Scientist: The site on this bacterial ribonuclease, VapC, is a largely helical surface where glutamates crowd together with a few basic and hydrophobic side chains. How does a nanobody match so much charge and still fit closely? Here are the sequences.

Target: MNVVLDANFIVAAITPNPFREAAEKMLEFWQNEKTNLHAPELARYEVANALTRSISAGLWGQESLEEFCNEIAFLPITYHPIVGEEARIVEIALSLSRRSAYDAAYLALAESLKAELWTLDGPLYRNAIGCGFNLRLLERS

Starting nanobody: EVQLVESGGGLVQAGESLRLSCAASGSTSNIFKMGWYRQPPGKQREGVAAIGKYGYLYYAESVKGRFAISKANAKNTVYLQMNSLRPEDTAVYYCKVRKGDDLYWGQGTQVTVSS

Modelled complex:
């Protein structure tokens, strides 16, 4: 089985936050089911951006960065380039009435792998599920 | 507070095995993750292996297939079985525990692997 992880799921799994325990519980479930974890390469940049914003805002000190990077390295995620998927990504973005393609890259990967996309983004979830995409919203424990 | 006591380090030859242990004491309820980090000479500390509350296993790519982490819940003790040791595994190995969002570190134990 395959799942695709949104950047916000990855951040939830590796940082102090109310969703961390739920994300780690799902990681345990997937390991027990021998489920493969995937993300687009874009996710690396989005995770780095999320950490940058949180540290700049004073949520954590810069000394936490070593810990977060080590936690990311522990996650057994296969990262995928978008080569050959550009047209499908644009089609998905337009079908969701989006002005940018970032969320669509995750959905395109999930579609190509016949996988669920796991996200914490409620607006994305509601929009994409209504359009027939396969995704799940992570809920707090 | 959580106190951590590491043991099992030492000097070994390449290809040999060591088993590290880390016993947690004090306020040990709600420990979510226990694991091992290492600091090679002249390098930054890096994660080696960890085990989560729900049994999820974390391994650095450089040790997969050679190292195995396990936990004895009744003893609040985590073990690192290190097989097929290489000179590159030479480091101070630290136990780390996460209780809630608080982090606790052991004093470190030296592992030296000679060729």
């Amino acid at each position: 089985m395959n799942v695709v992880l949104d950047a916000n799921f990855i951040v939830a799994a590796i940082t102090p936050n109310p969703f961390r325990e739920a994300a780690e519980k799902m990681l345990e479930f997937w390991q027990n089911e021998k489920t493969n974890l995937h993300a687009p390469e874009l996710a690396r940049y989005e995770v780095a951006n999320a950490l940058t914003r949180s540290i700049s805002a004073g949520l954590w000190g810069q000394e936490s960065l070593e810990e977060f990077c080590n936690e990311i390295a522990f996650l057994p995620i296969t990262y995928h380039p978008i080569v050959g998927e550009e047209a499908r990504i644009v089609e998905i973005a337009l079908s969701l009435s989006r002005r940018s393609a970032y969320d669509a890259a995750y959905l395109a990967l999930a579609e190509s792998l016949k996988a669920e996309l796991w996200t914490l983004d409620g607006p994305l979830y509601r929009n994409a599920i209504g359009c027939g995409f396969n995704l799940r919203l992570l809920e707090r424990s | 507070e959580v106190q951590l006591v590491e043991s099992g380090g030492g000097l070994v030859q390449a290809g040999e095995s060591l088993r590290l242990s880390c016993a947690a004491s004090g306020s040990t309820s709600n420990i979510f993750k226990m694991g091992w980090y290492r600091q090679p000479p002249g390098k930054q500390r890096e994660g080696v292996a960890a085990i989560g509350k729900y049994g999820y296993l974390y391994y650095a790519e450089s040790v997969k297939g050679r190292f195995a982490i396990s936990k004895a819940n009744a003893k609040n003790t985590v073990y690192l079985q290190m097989n097929s040791l290489r000179p590159e595994d030479t480091a101070v190995y630290y136990c780390k525990v996460r209780k809630g969002d608080d982090l606790y570190w052991g004093q470190g134990t030296q592992v030296t692997v000679s060729s």

Colleague: We can follow it one step at a time, numbering each chain sequentially rather than by an antibody scheme. All the structures and binding effects here are computed predictions, not experimental measurements.

Scientist: What does R98->E do in the nanobody's CDR3?

Colleague: It brings a large predicted gain and becomes the current lead. R98 forms a salt bridge with the target's E24, but also lies against the target's R20, positive beside positive. E98 pairs with R20 instead, which probably outweighs its own closeness to the target's E67. The binder's D101 loses its contacts with P16 and R20, while its Y58 gains a hydrogen bond to E24.

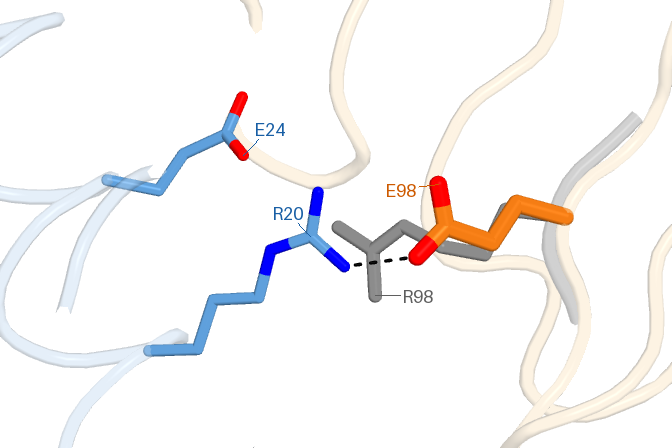
R98->E beside the target's R20 and E24, with the old side chain gray, the new one orange and target residues blue. Dashes in these pictures mark polar contacts in a single prediction; the discussion ignores those that don't recur across predictions.

Scientist: With E98 in place, what about F32->Y/Y56->L, in CDR1 and CDR2?

Colleague: Computed binding goes down sharply. In the lead, F32 rests against the target's R20, E21 and E24, and Y56 covers its E24, L27, E28 and Q31. The variant has no reliable predicted arrangement, so there are no new contacts to read, and this step cannot separate the swaps.

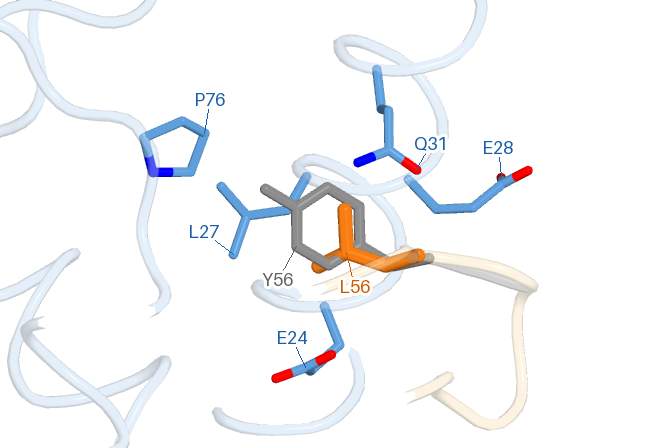
The Y56->L swap with the target's E24, L27, E28, Q31 and P76.

Scientist: And F32->Y alone?

Colleague: That is also computed to be strongly unfavorable. Y32 keeps the target's R20 and E24, adds a hydrogen bond to E24 and loses touch with E21. The binder's Y37 also gains a hydrogen bond to E67. These contacts hardly explain so large a loss, though burying a hydroxyl may cost more than its bond returns.

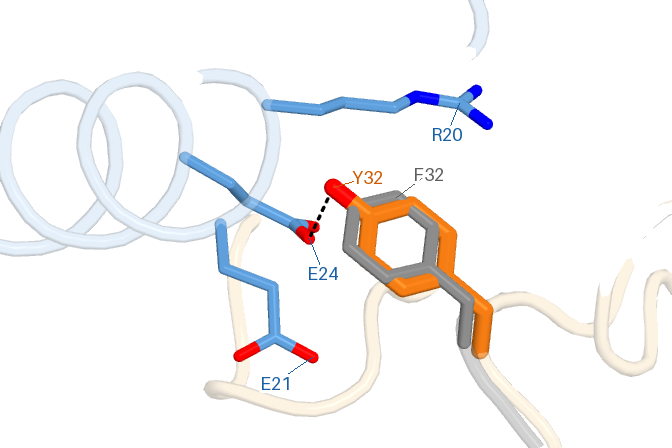
F32->Y with the target's R20, E21 and E24.

Scientist: How does G55->T fare in CDR2?

Colleague: It comes out far behind in the prediction. G55 only grazes the target's E28 and Q31, whereas threonine forms a hydrogen bond to E28. The cause may lie in the loop itself, since glycine permits backbone shapes that a branched residue resists.

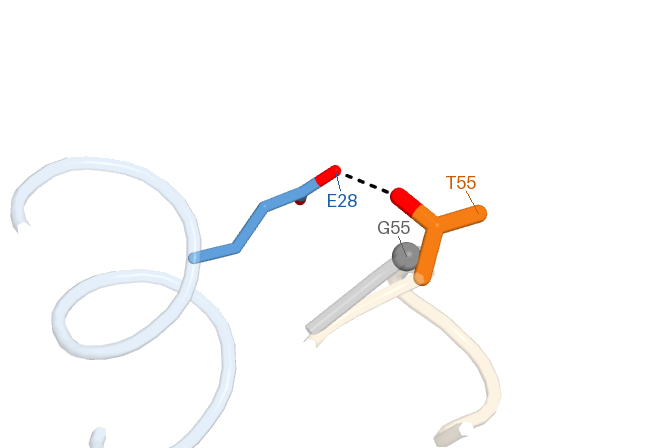
G55->T beside the target's E28.

Scientist: Further along CDR2, what about Y59->F?

Colleague: Predicted affinity is essentially unchanged, and the lead stays. Either ring just brushes the target's F74, so the hydroxyl appears to contribute little.

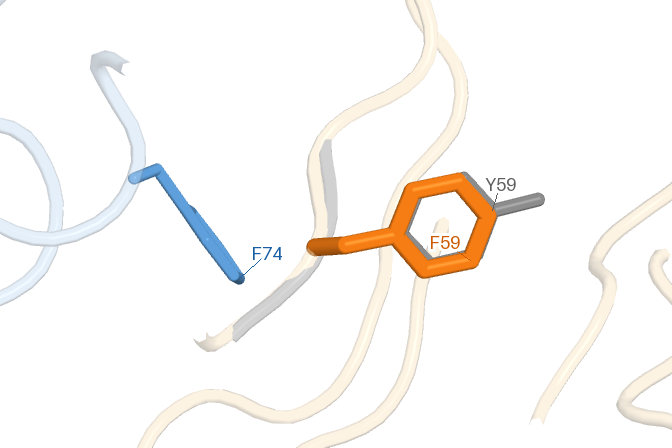
Y59->F near the target's F74.

Scientist: Back in CDR3, what happens with E98->L?

Colleague: Predicted affinity decreases. Leucine removes the like-charge encounter with the target's E67, but gives up the salt bridge and scarcely reaches R20. That suggests the acid makes a useful pairing, beyond simply replacing an awkward arginine.

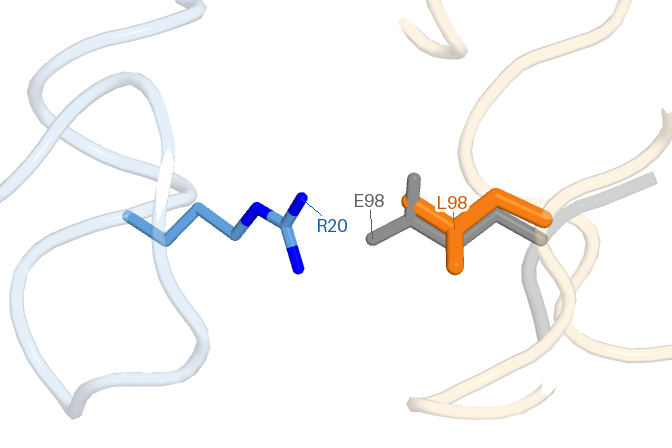
E98->L beside the target's R20.

Scientist: What about F32->Y/G52->N, in CDR1 and CDR2?

Colleague: The pair gives a large predicted loss, with no dependable model of the complex. In the lead, G52 lightly touches the target's E24, which F32 also contacts. Since Y32 is costly by itself, we cannot tell what the asparagine does.

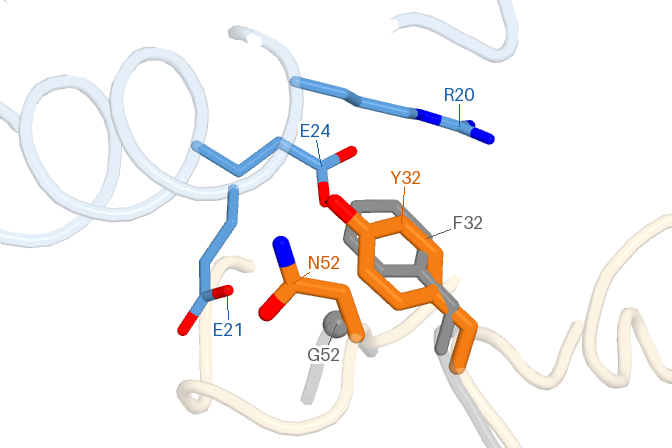
F32->Y/G52->N with the target's R20, E21 and E24.

Scientist: And Y59->L/L103->R, in CDR2 and CDR3?

Colleague: Computed binding goes up, making this the current lead. L59 skims the target's F74 much as tyrosine does. R103 keeps leucine's contact with the target's E67 and adds a salt bridge to it, although it comes near R20. Elsewhere, the binder's K96 loses its bridge to E71, and its Y54 loses contact with E24. The new charge pair is a plausible explanation, but neither swap is tested alone.

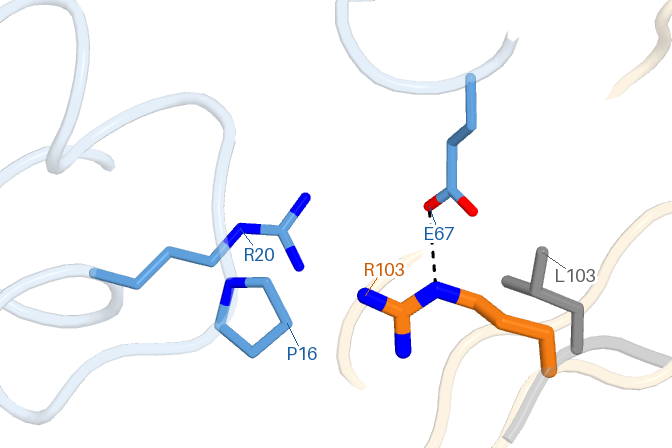
The L103->R swap with the target's P16, R20 and E67.

Scientist: From that lead, does L59->I matter?

Colleague: Computed binding holds about level, so L59 stays. Isoleucine has the same glancing contact with the target's F74, and this position seems too peripheral for the branching to count.

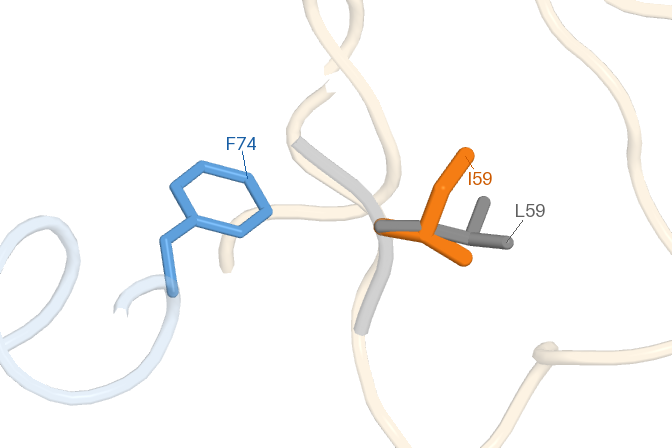
L59->I near the target's F74.

Scientist: What do the neighboring CDR2 swaps Y56->F/L57->V give?

Colleague: Together they are computed to be unfavorable. F56 still lies against the target's L27, E28 and Q31, but no longer reaches E24. V57 preserves the hydrogen bond to Q31, which uses the backbone, and the binder's G47 gains a backbone bond to N70. Losing E24 may matter, but valine could also disturb the loop.

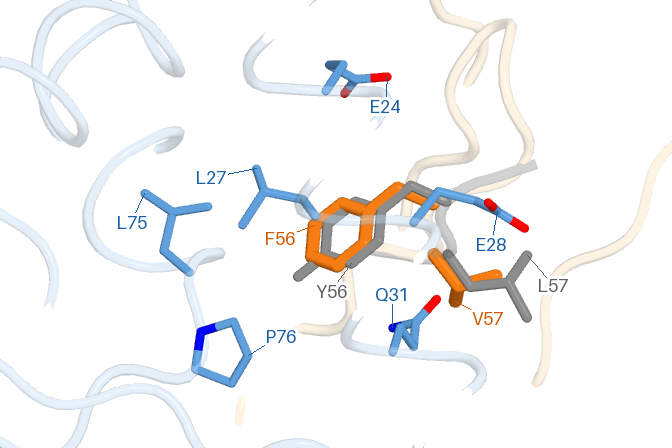
Y56->F/L57->V with the target's E24, L27, E28 and Q31.

Scientist: Then G52->Y, also in CDR2?

Colleague: Predicted affinity decreases steeply, and the complex cannot be modelled with confidence. Glycine is already within reach of the target's E24, so there may be no room for a ring.

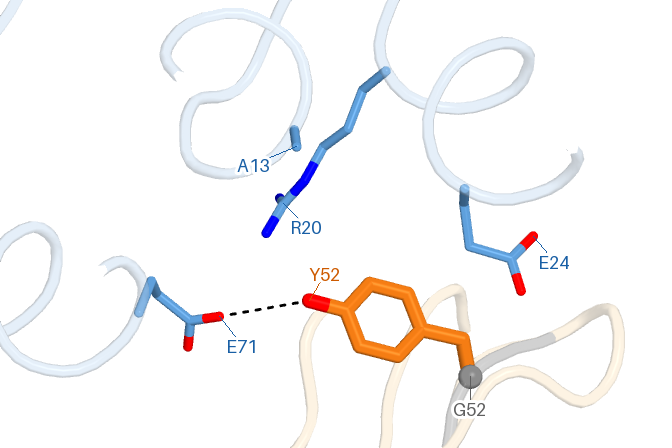
G52->Y with the target's A13, R20, E24 and E71.

Scientist: How about two tyrosines in CDR3, E98->Y/D101->Y?

Colleague: They come out well behind in the prediction. Y98 lies against the target's E71 and hydrogen-bonds to it, while Y101 turns a faint touch on P16 into fuller contact with P16 and N17. However, the salt bridge to R20 is gone. That fits the leucine result at position 98, though either tyrosine could contribute to the loss.

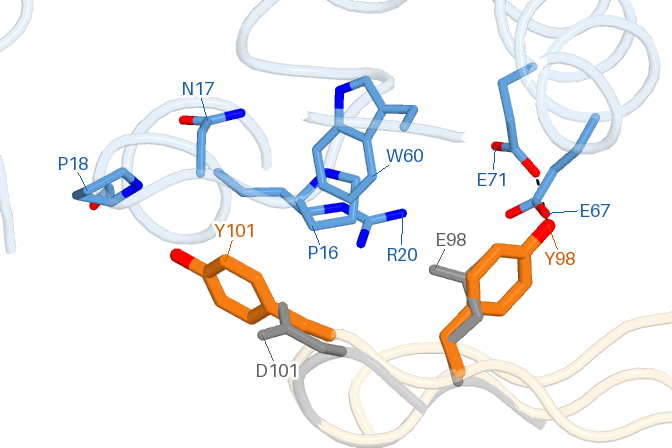
E98->Y/D101->Y with the target's P16, N17, R20 and E71.

Scientist: What is the effect of Y58->I in CDR2?

Colleague: A large predicted loss. Y58 both rests on the target's F74 and hydrogen-bonds to its E24, and isoleucine keeps only the F74 contact. New salt bridges, from the binder's K33 to E24 and from its K96 to E71, do not compensate. The ring's shape and reach probably suit this spot, along with its hydroxyl.

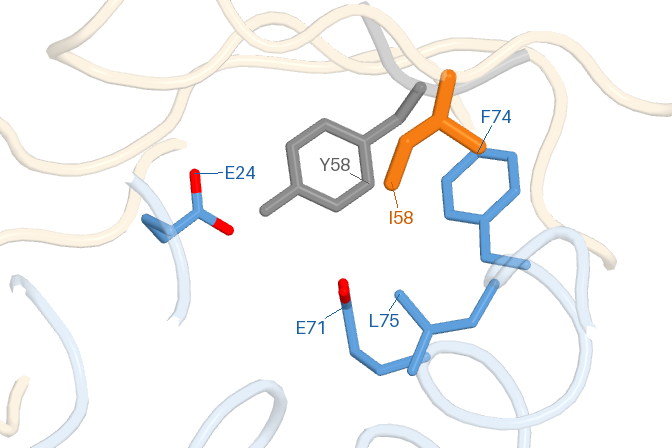
Y58->I with the target's E24, E71, F74 and L75.

Scientist: And Y54->F/R103->D, in CDR2 and CDR3?

Colleague: Computed binding goes down a long way. F54 stays against the target's E21 and K25 and adds E24, but cannot make tyrosine's hydrogen bond to E21. D103 replaces the salt bridge to E67 with an acid facing an acid. The binder's Y58 also loses its bond to E24. Both swaps look costly, and their shares are unknown.

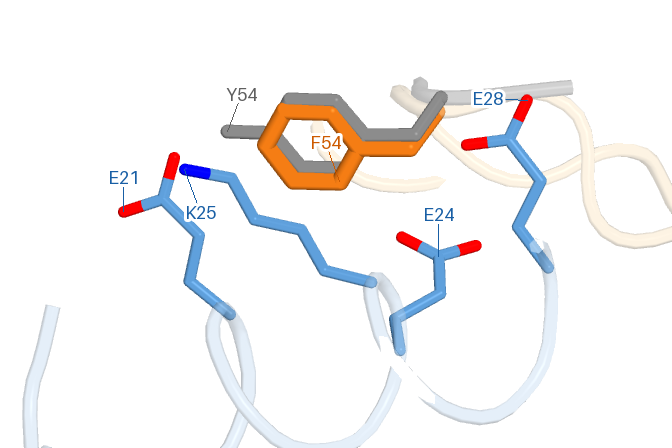
The Y54->F swap with the target's E21, E24, K25 and E28.

Scientist: What does K33->L do in CDR1?

Colleague: It is computed to be highly unfavorable, and no trustworthy placement emerges. In the lead, K33 forms a salt bridge with the target's E71 while sitting near R20. Leucine cannot supply that pairing, which is probably worth more than relief from the neighboring positive charge.

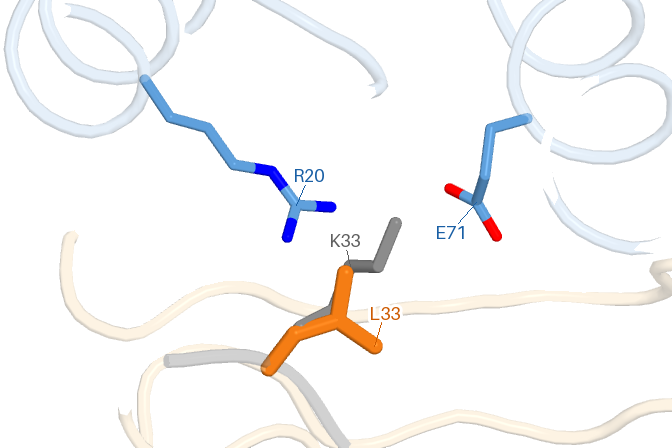
K33->L, laid onto the earlier design's pose, with the target's R20 and E71.

Scientist: What about Y56->L/L57->Y in CDR2?

Colleague: The prediction is roughly a tie, and the lead is kept. L56 covers the target's E24, L27, E28 and Q31 as tyrosine does, while Y57 retains the backbone bond to Q31 and also leans against it. The binder's Y58 picks up L75 and loses its hydrogen bond to E24, so that bond alone may not explain its importance. Position 56 evidently can do without a ring, at least alongside Y57.

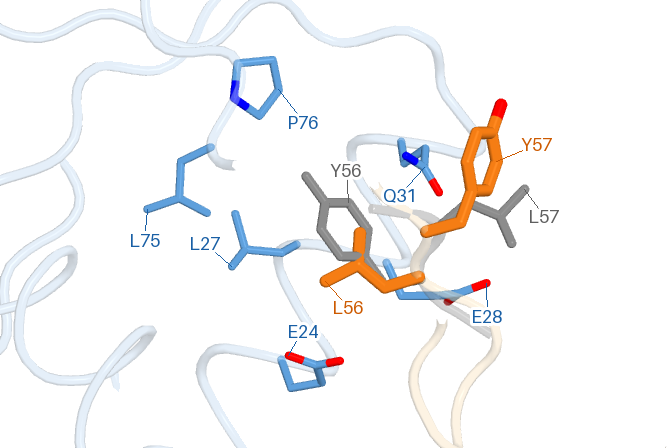
Y56->L/L57->Y with the target's E24, L27, E28, Q31 and L75.

Scientist: And Y56->R at that same position?

Colleague: Predicted affinity increases, and this becomes the current lead. Arginine gives up the target's Q31 but keeps L27 and E28, and forms a salt bridge with E24. Its long stem seems to do much of the ring's job while its tip answers the acid. The binder's Y54 also gains contact with E24 and E28. G47 bonds to N70 here too, but it does so in both paired swaps at 56 and 57 without a predicted gain.

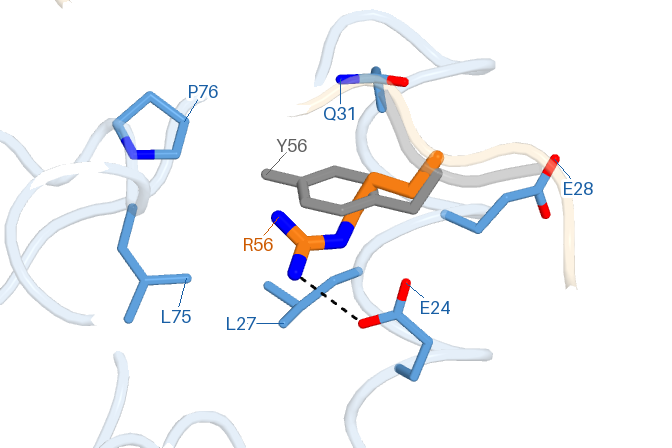
Y56->R with the target's E24, L27, E28 and Q31.

Scientist: Which design is best overall?

Colleague: The one carrying R98->E/Y59->L/L103->R/Y56->R. It comes out far ahead of the start in the prediction, with a confidently modelled interface.

Final nanobody: EVQLVESGGGLVQAGESLRLSCAASGSTSNIFKMGWYRQPPGKQREGVAAIGKYGRLYLAESVKGRFAISKANAKNTVYLQMNSLRPEDTAVYYCKVEKGDDRYWGQGTQVTVSS

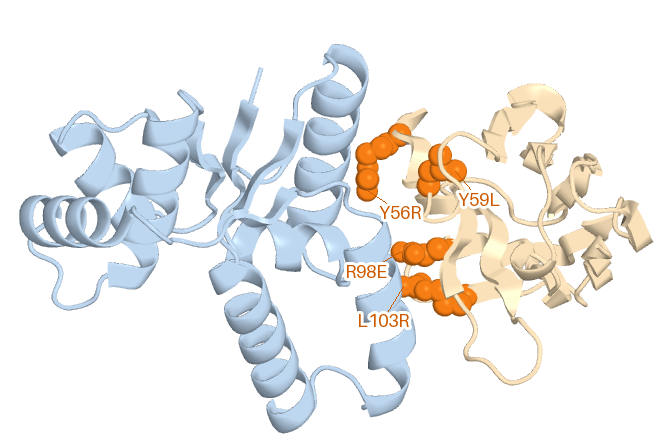
The whole final complex, with the target pale blue, the binder pale orange and side chains that differ from the start as orange spheres.

Scientist: So what does this target want from a binder?

Colleague: The predictions favor charges matched locally. Most of the site calls for basic side chains, with the binder's K33 facing E71, R56 facing E24, and K96 and R103 facing E67, although R103 is supported only by paired swaps. The binder's K53 and R45 also pair with E21 and E66, but are untested. The target's R20 is the exception, and it is best met by an acid at position 98.

Around those charges, the predictions favor phenylalanine at binder position 32, against R20, E21 and E24, and tyrosine at 58, spanning E24 and F74. Tyrosine at 54 appears useful beside E21, on less direct evidence. Position 57 holds Q31 through its backbone, and 59 seems tolerant of different hydrophobic side chains.

They argue against enlarging the glycines at 52 and 55, adding a hydroxyl at 32, or trading the charges at 33 and 98 for leucine. An extra hydrogen bond is not sufficient reason for a swap here, since several variants gain one and still come out behind in the prediction.